The starting design was a 63-residue minibinder modelled against a Uma2 family endonuclease from Verrucomicrobiota. It sat with its first β-strand paired along a strand of the target.

Target sequence: MLAPMQTAPLPRPPARRLWTFDEMAAELSESNLPTELWDGEIIMSPAPRPSHQMIVARTWETINRHVKSRQLGQVFLSPVDVVFSGTKAVQPDVVFVATAQADIVQNCIRGVPDLLVEVISEGSWRRDRVDKKALFEQFGVAEYWIIEPDSRLIEVFALRNGAYQLHARGTGATAVASNLLPGLAVSFDELER

Starting binder: SDKIRILYIRIEDITRDEQGKLVLWFRANVRIEDDDGNISYDEKDGWLLYDSRGNPEKVEFYD

This is the structural model for those sequences.
Amino acid sequence: MLAPMQTAPLPRPPARRLWTFDEMAAELSESNLPTELWDGEIIMSPAPRPSHQMIVARTWETINRHVKSRQLGQVFLSPVDVVFSGTKAVQPDVVFVATAQADIVQNCIRGVPDLLVEVISEGSWRRDRVDKKALFEQFGVAEYWIIEPDSRLIEVFALRNGAYQLHARGTGATAVASNLLPGLAVSFDELER
Amino acid sequence: SDKIRILYIRIEDITRDEQGKLVLWFRANVRIEDDDGNISYDEKDGWLLYDSRGNPEKVEFYD
Repeated sequence: MLAPMQTAPLPRPPARRLWTFDEMAAELSESNLPTELWDGEIIMSPAPRPSHQMIVARTWETINRHVKSRQLGQVFLSPVDVVFSGTKAVQPDVVFVATAQADIVQNCIRGVPDLLVEVISEGSWRRDRVDKKALFEQFGVAEYWIIEPDSRLIEVFALRNGAYQLHARGTGATAVASNLLPGLAVSFDELER
Repeated sequence: SDKIRILYIRIEDITRDEQGKLVLWFRANVRIEDDDGNISYDEKDGWLLYDSRGNPEKVEFYD
């Protein structure tokens, strides 16, 4: 309790403020906080568990190997900010930006990446993963991967006519193919090694 | 006893104390597992204090 002295009635919390991404970054850049911006609201999540980080890293490695060998673009590992608008910014687990869009890669990513991956962890944003899918669909992210470690599931959604359609899914050893990146396929078991 | 897990925090305001330390006023969405394994969800208000190096120094819930 480092606020004003406790001799008064409990104060009301400050009025809820809304931020732009640049305002949030100016306030929090020195703090290394895991923050996202949703319609001007700053959302902070707990640090991921090591098992989650391992799957994210393996997913990045798999996509990056495919992309690098074919000179298709750049692949980024979380944490990385993707700024869709002044009031909407997220930190996806893996981000692919094709060479044709290289200009969106700045000191953060300002624009719409080509492929995004989210690895779902227990107690994280599971309730809000519907919201992320809708967000990416709305802004036109061509391909979206949802990886659920608890069910050992990979789902790949491809954008068609403004809406995501399930392109492929698989559990365990069953390989799941990308639509955007022909020749790229991976199973959950390969990511768990 | 209940197990309380923070799912995410909505930051409602940012202020600084007299020494310039960062104070985050928040509402946390929490998952509560009781001794019988029943799961419930709640919101808890509070604040976080960060030291001058950017490390968490103190957290308090006030309801």

Backbone hydrogen bonds joined binder I9, I11 and E12 to target M44, I42 and R17, respectively. At one end of the strand, binder R5 formed a salt bridge with target E122. At the other, binder I14 nestled against target W19, E27 and L28. Every structure and binding outcome here was computed, not measured. Each step was made on the current lead, the best design up to that point.

## Step 1: V23I+W47Y

Against the target, the V23I+W47Y variant was predicted to perform on par with the starting design. Neither original residue had a steady target contact, and both replacements only grazed target P9. A salt bridge appeared between binder R31 and target E122, but the starting design remained the current lead.

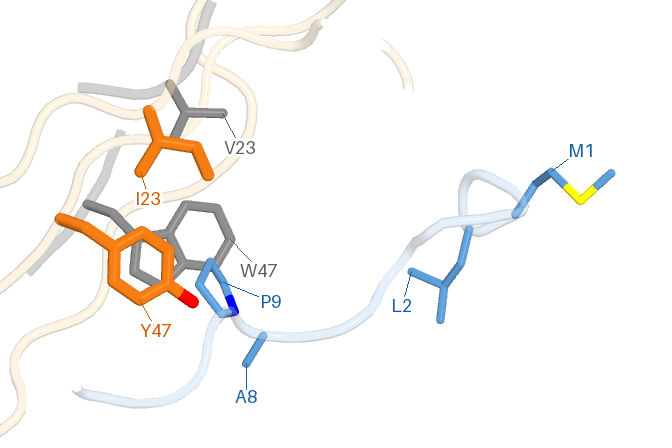
V23I and W47Y near target A8 and P9, with old side chains in gray, new ones in orange and target residues in blue. Here and below, any dashes link polar atoms that lie close in one sampled model; the discussion ignores those that don't recur across predictions.

## Step 2: L22D+E60F

Let's talk about L22D+E60F. It left predicted binding about the same and was not kept. Binder D22 gave up the leucine's contact with target L28, while binder F60 found target P9. The pose shifted too, bringing binder V23 against target L10 and parting binder Y50 from target L33. The gains and losses may have cancelled.

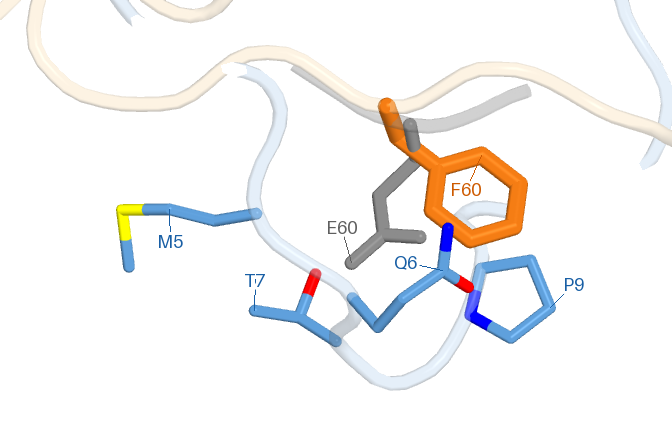
E60F near target Q6, T7 and P9, with the old binder laid onto the new pose.

## Step 3: L7K+Y8W

In the L7K+Y8W variant, the binder's modelled hold on the target was essentially unchanged. Binder L7 had rested on target G123 and binder Y8 on target I43, and their replacements only brushed those residues. A new contact between binder R10 and target E41 may have compensated. Neither mutation went forward.

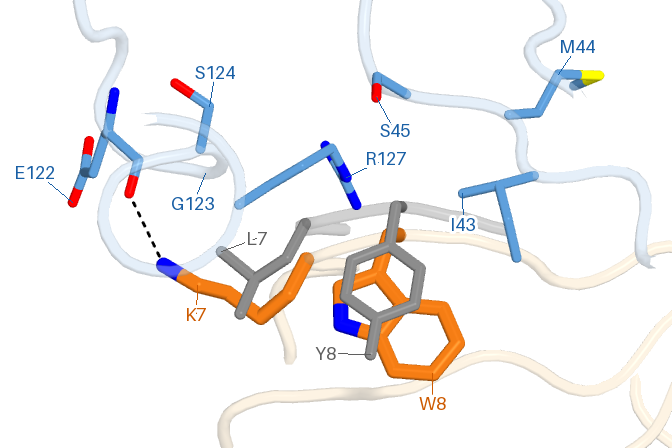
L7K and Y8W beside target I43, M44, E122 and G123.

## Step 4: I9M+D13N

I9M+D13N was a large gain for predicted binding and became the current lead. Binder M9 did what the isoleucine had done, lying against target M44 and hydrogen-bonding to its backbone. The visible change was at binder position 13. Aspartate had only skimmed the target, whereas asparagine settled against target P14 and R17 and hydrogen-bonded to the backbone of A15.

Asparagine's amide can donate a hydrogen bond to a backbone carbonyl, which a charged aspartate cannot. That is a plausible explanation, though this step did not separate the mutations. Elsewhere, binder T15 met target P14, and binder L7 and R31 engaged target E122.

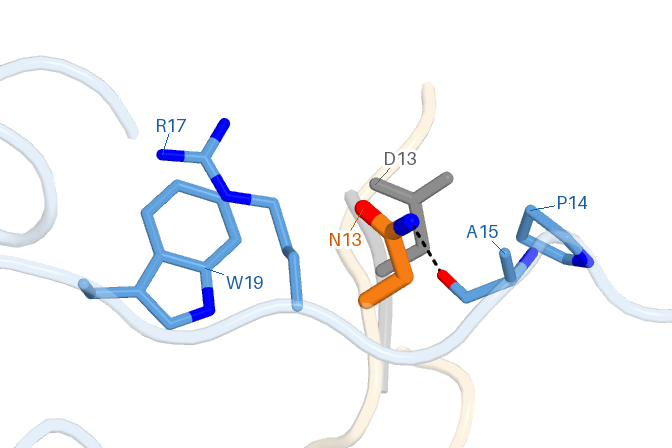
D13N among target P14, A15, R17 and W19.

## Step 5: L7Y+R10W

The L7Y+R10W variant was predicted to bind less strongly than the current lead and was dropped. Binder Y7 kept the leucine's contact with target G123 but not with E122. Binder W10 lay on target I43, as the arginine had. Removing a positive charge near target E41 may have hurt, but either mutation could be responsible.

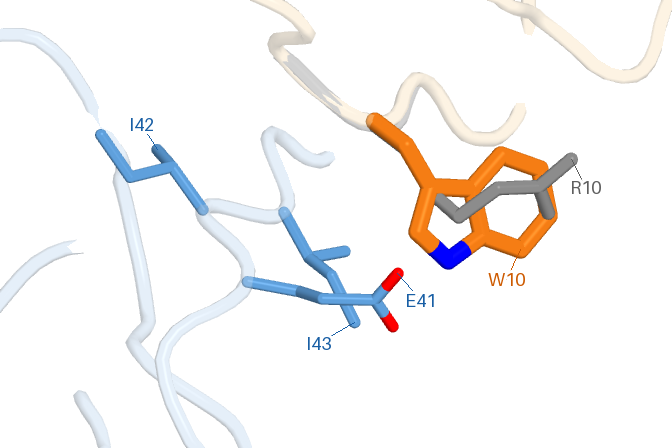
R10W beside target E41, I42 and I43.

## Step 6: E12D

When introduced into this binder, E12D improved predicted binding and joined the current lead. Binder D12 preserved the contact with target R16 and the backbone hydrogen bond to target R17, and added a salt bridge with target R16. Binder R27 also came to rest on that arginine and formed a salt bridge with target E41.

Aspartate is one methylene shorter than glutamate, so the same charge seems to have been better placed, despite its closeness to the target's negative E41.

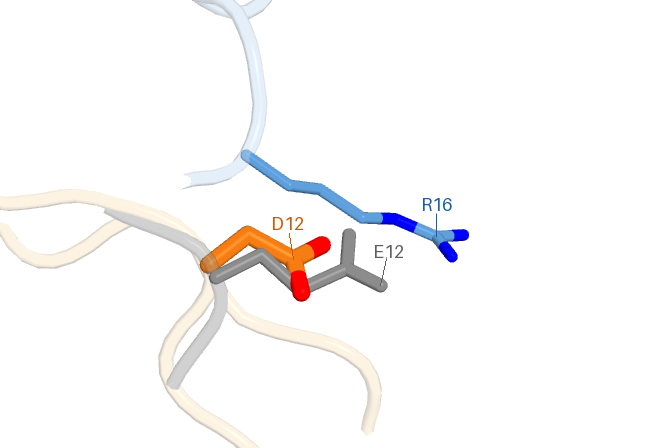
E12D next to target R16.

## Step 7: L24M+R27Y

Against the target, L24M+R27Y performed worse than the current lead in the predictions and was set aside. Binder M24 reached further than leucine, touching target L28 and L33 as well as M44. Binder Y27, however, lost the arginine's contact with target R16 and its salt bridge to target E41. That loss may have outweighed the extra hydrophobic contact.

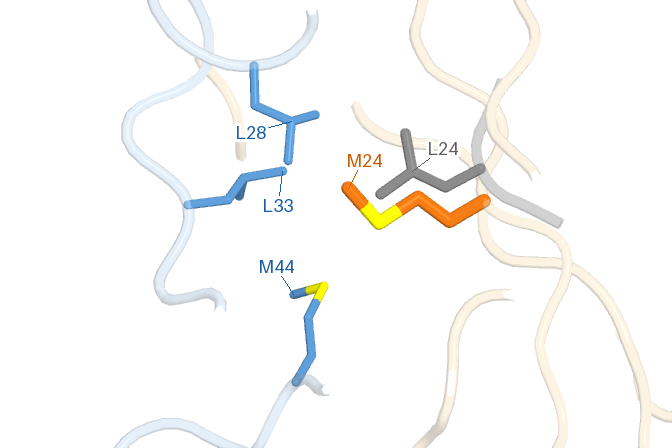
L24M among target L28, L33 and M44.

## Step 8: L7N+Y62M

Now consider L7N+Y62M. It made no real difference to computed binding, so the current lead stood. Binder N7 leaned on target G123, which L7 only brushed in the current lead, and binder M62 took over the tyrosine's contact with target P13. Both positions seemed to tolerate quite different chemistry.

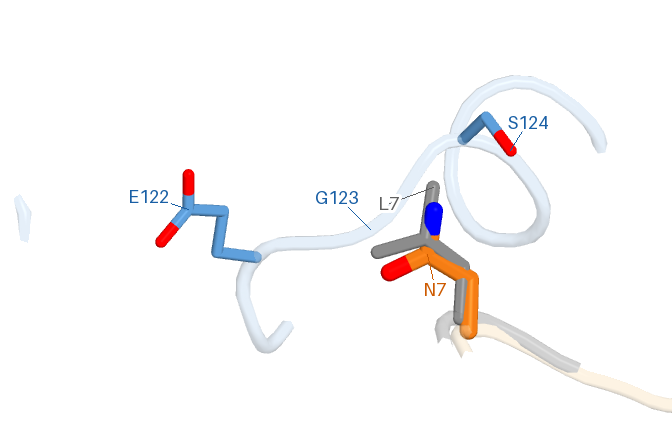
L7N beside target E122, G123 and S124.

## Step 9: I14R

In the I14R variant, the binder's predicted hold was about the same. Binder R14 gave up the isoleucine's contacts with target W19 and L28 but formed a salt bridge with target E27. It looked like an even trade of hydrophobic contact for charge pairing, and the isoleucine stayed.

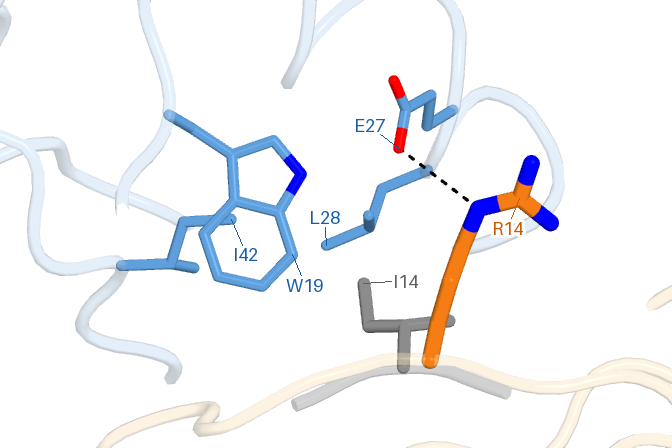
I14R near target W19, E27 and L28.

## Step 10: Y8S+Y62F

Y8S+Y62F was a loss for predicted binding and was not adopted. Binder Y8 had covered target I43, while the much smaller serine made only glancing contact with target M44 and R127. Binder F62 still met target P13. Losing the ring at position 8 is the likelier cause, although binder R10 also slipped off target E41.

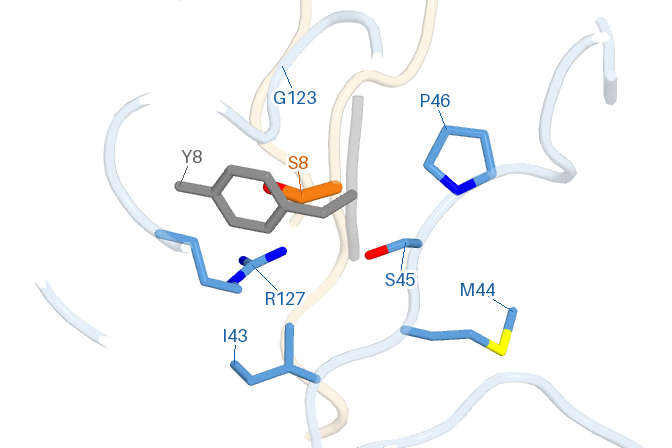
Y8S near target I43, M44 and R127.

## Step 11: L7V+N13D

The L7V+N13D variant was predicted to bind far less strongly than the current lead and was discarded. Binder V7 sat against target G123. Back as aspartate, binder residue 13 lost its hydrogen bond to target A15 and its close fit against P14 and R17. This mirrored step 4 and strengthened the case for the amide.

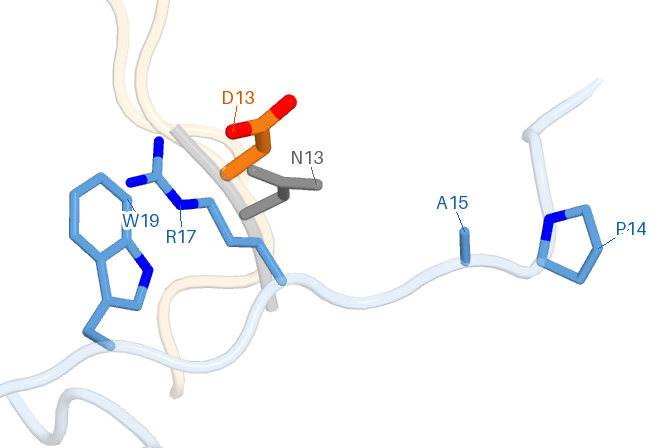
N13D among target P14, A15, R17 and W19.

## Step 12: D12P+N13Q

When introduced together, D12P+N13Q severely impaired modelled binding, and neither was kept. Binder P12 retained the backbone hydrogen bond with target R17 but had no charge to offer target R16, and binder R27 lost its hold on target R16 and E41. Binder Q13 still hydrogen-bonded to target A15 but no longer fitted against P14 and R17, perhaps because it was too long. The damage could have come from either mutation or both.

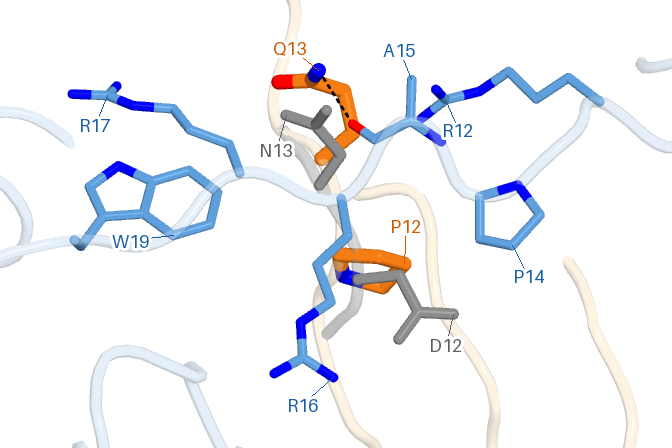
D12P and N13Q along target P14, A15, R16 and R17.

## Step 13: G54F+K58F

Against the target, G54F+K58F was expected to perform about as well as the current lead, which stayed in place. Binder G54 had lightly touched target E30 and S31, and binder K58 had lain against target M5. Neither phenylalanine found a steady partner. New contacts elsewhere, including binder W25 with target L10, may have made up the difference.

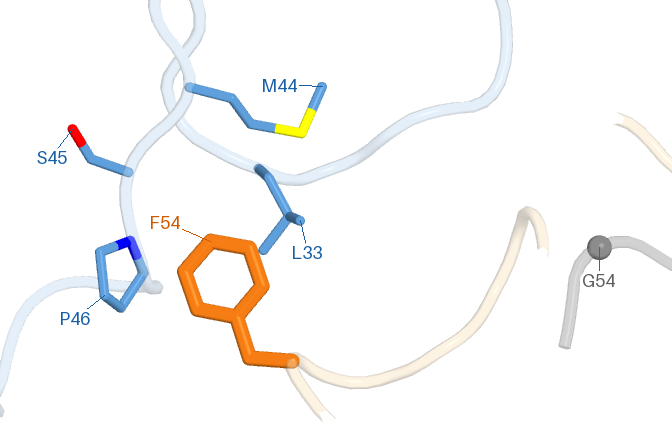
G54F with target L33, M44, S45 and P46, the old binder laid onto the new pose.

## Step 14: L7V+R16E

Let's look at L7V+R16E. It didn't appreciably change predicted binding and was not retained. Binder V7 again met target G123. Reversing the charge of binder R16 removed its salt bridge and hydrogen bond to target E27, suggesting these were dispensable. Valine's apparent harmlessness here also points to N13D as the problem in step 11.

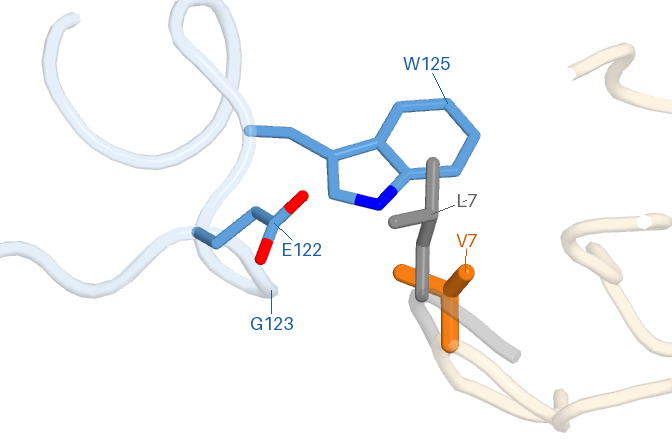
L7V beside target E122, G123 and W125.

## Step 15: G54F

With G54F alone, the binder's computed hold was effectively unchanged. This time the ring lay against target L28, E30 and S31, where glycine had made little contact. The contacts don't explain why this brought no benefit. The current lead kept its glycine.

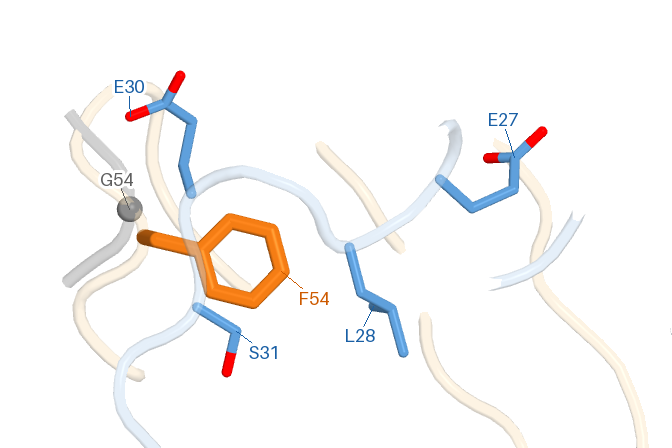
G54F near target L28, E30 and S31.

## Step 16: M9I+D12Y

M9I+D12Y was a loss for modelled binding and went no further. Binder I9 made the same contacts with target M44 as methionine. Binder Y12 stayed against target R16 but could not form the salt bridge, and binder R27 again let go of target R16 and E41. The lost charge pairs are the more visible explanation, though M9I may have contributed.

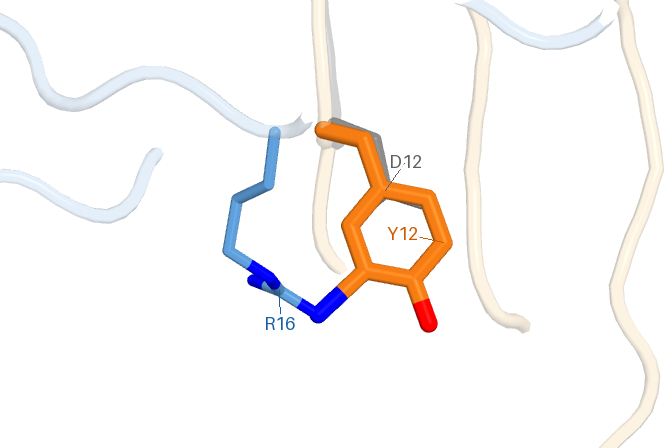
D12Y next to target R16.

## Step 17: Y50L+Y62F

The Y50L+Y62F variant was predicted to bind more strongly than the current lead and replaced it. Binder L50 touched target S31, where the tyrosine had touched L33, and binder F62 stayed on target P13. The loop after position 50 gained backbone hydrogen bonds, from binder R53 to target N32 and from binder G54 to target E30 and N32.

The smaller leucine may have let that loop settle against the target. Neither mutation was tested alone, however, so the credit belongs to the pair.

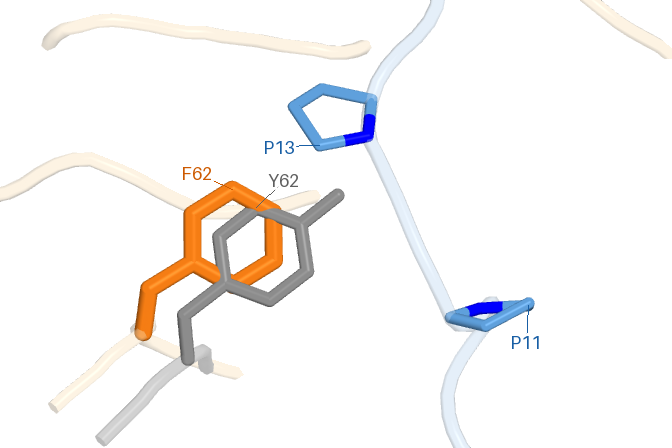
Y62F beside target P11 and P13.

## Step 18: D12F

When introduced into this binder, D12F impaired predicted binding and was rejected. Binder F12 touched target P13 as well as R16 and kept the backbone hydrogen bond to target R17. But the salt bridge to target R16 vanished, along with binder R27's contacts with target R16 and E41. Proline and tyrosine had shown the same pattern, and this single mutation suggests that the charge network was worth more than a ring's added surface.

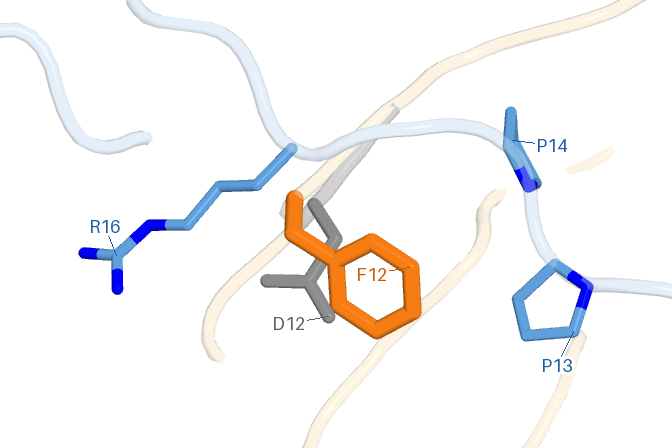
D12F near target P13, P14 and R16.

## What this target wants from a binder

The best design overall came from step 17. It carried I9M+E12D+D13N+Y50L+Y62F, had a confidently modelled interface, and ranked far above the start in predicted binding.

Final binder: SDKIRILYMRIDNITRDEQGKLVLWFRANVRIEDDDGNISYDEKDGWLLLDSRGNPEKVEFFD

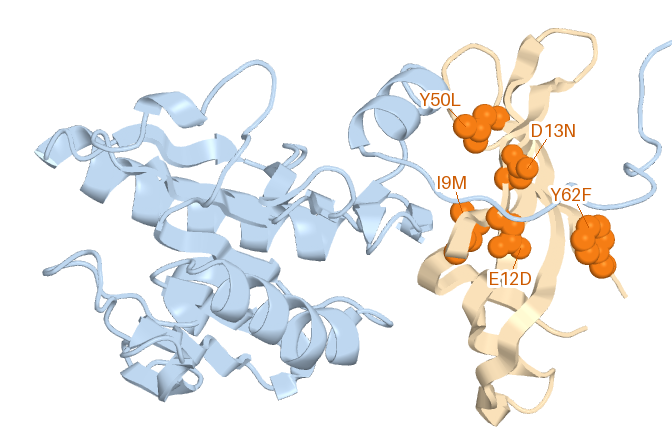
The whole final complex, with the target in pale blue, the binder in pale orange and side chains that differ from the start as orange spheres.

The predictions favor a binder whose first strand pairs with the target backbone through positions 9, 11 and 12. In the best design, hydrophobic side chains at 9 and 11 covered target M44 and I42. The clearest preferences were for short polar residues. Aspartate at binder position 12 paired with target R16 and appeared to support the salt bridge between binder R27 and target E41. Asparagine at 13 hydrogen-bonded to target A15 while fitting against P14 and R17.

Beyond that strand, the predictions favor leucine at binder position 50 together with phenylalanine at 62, with the loop around binder G54 hydrogen-bonded to target E30 and N32. Binder positions 7, 14 and 16 looked more forgiving.

They argue against aromatic residues or proline at binder position 12, aspartate or glutamine at 13, serine at 8, and aromatic replacements for the arginines at 10 and 27, although most of these were tested only in pairs. Adding a large hydrophobic ring never improved predicted binding, and well-placed hydrogen bonds and charges appeared to count for more.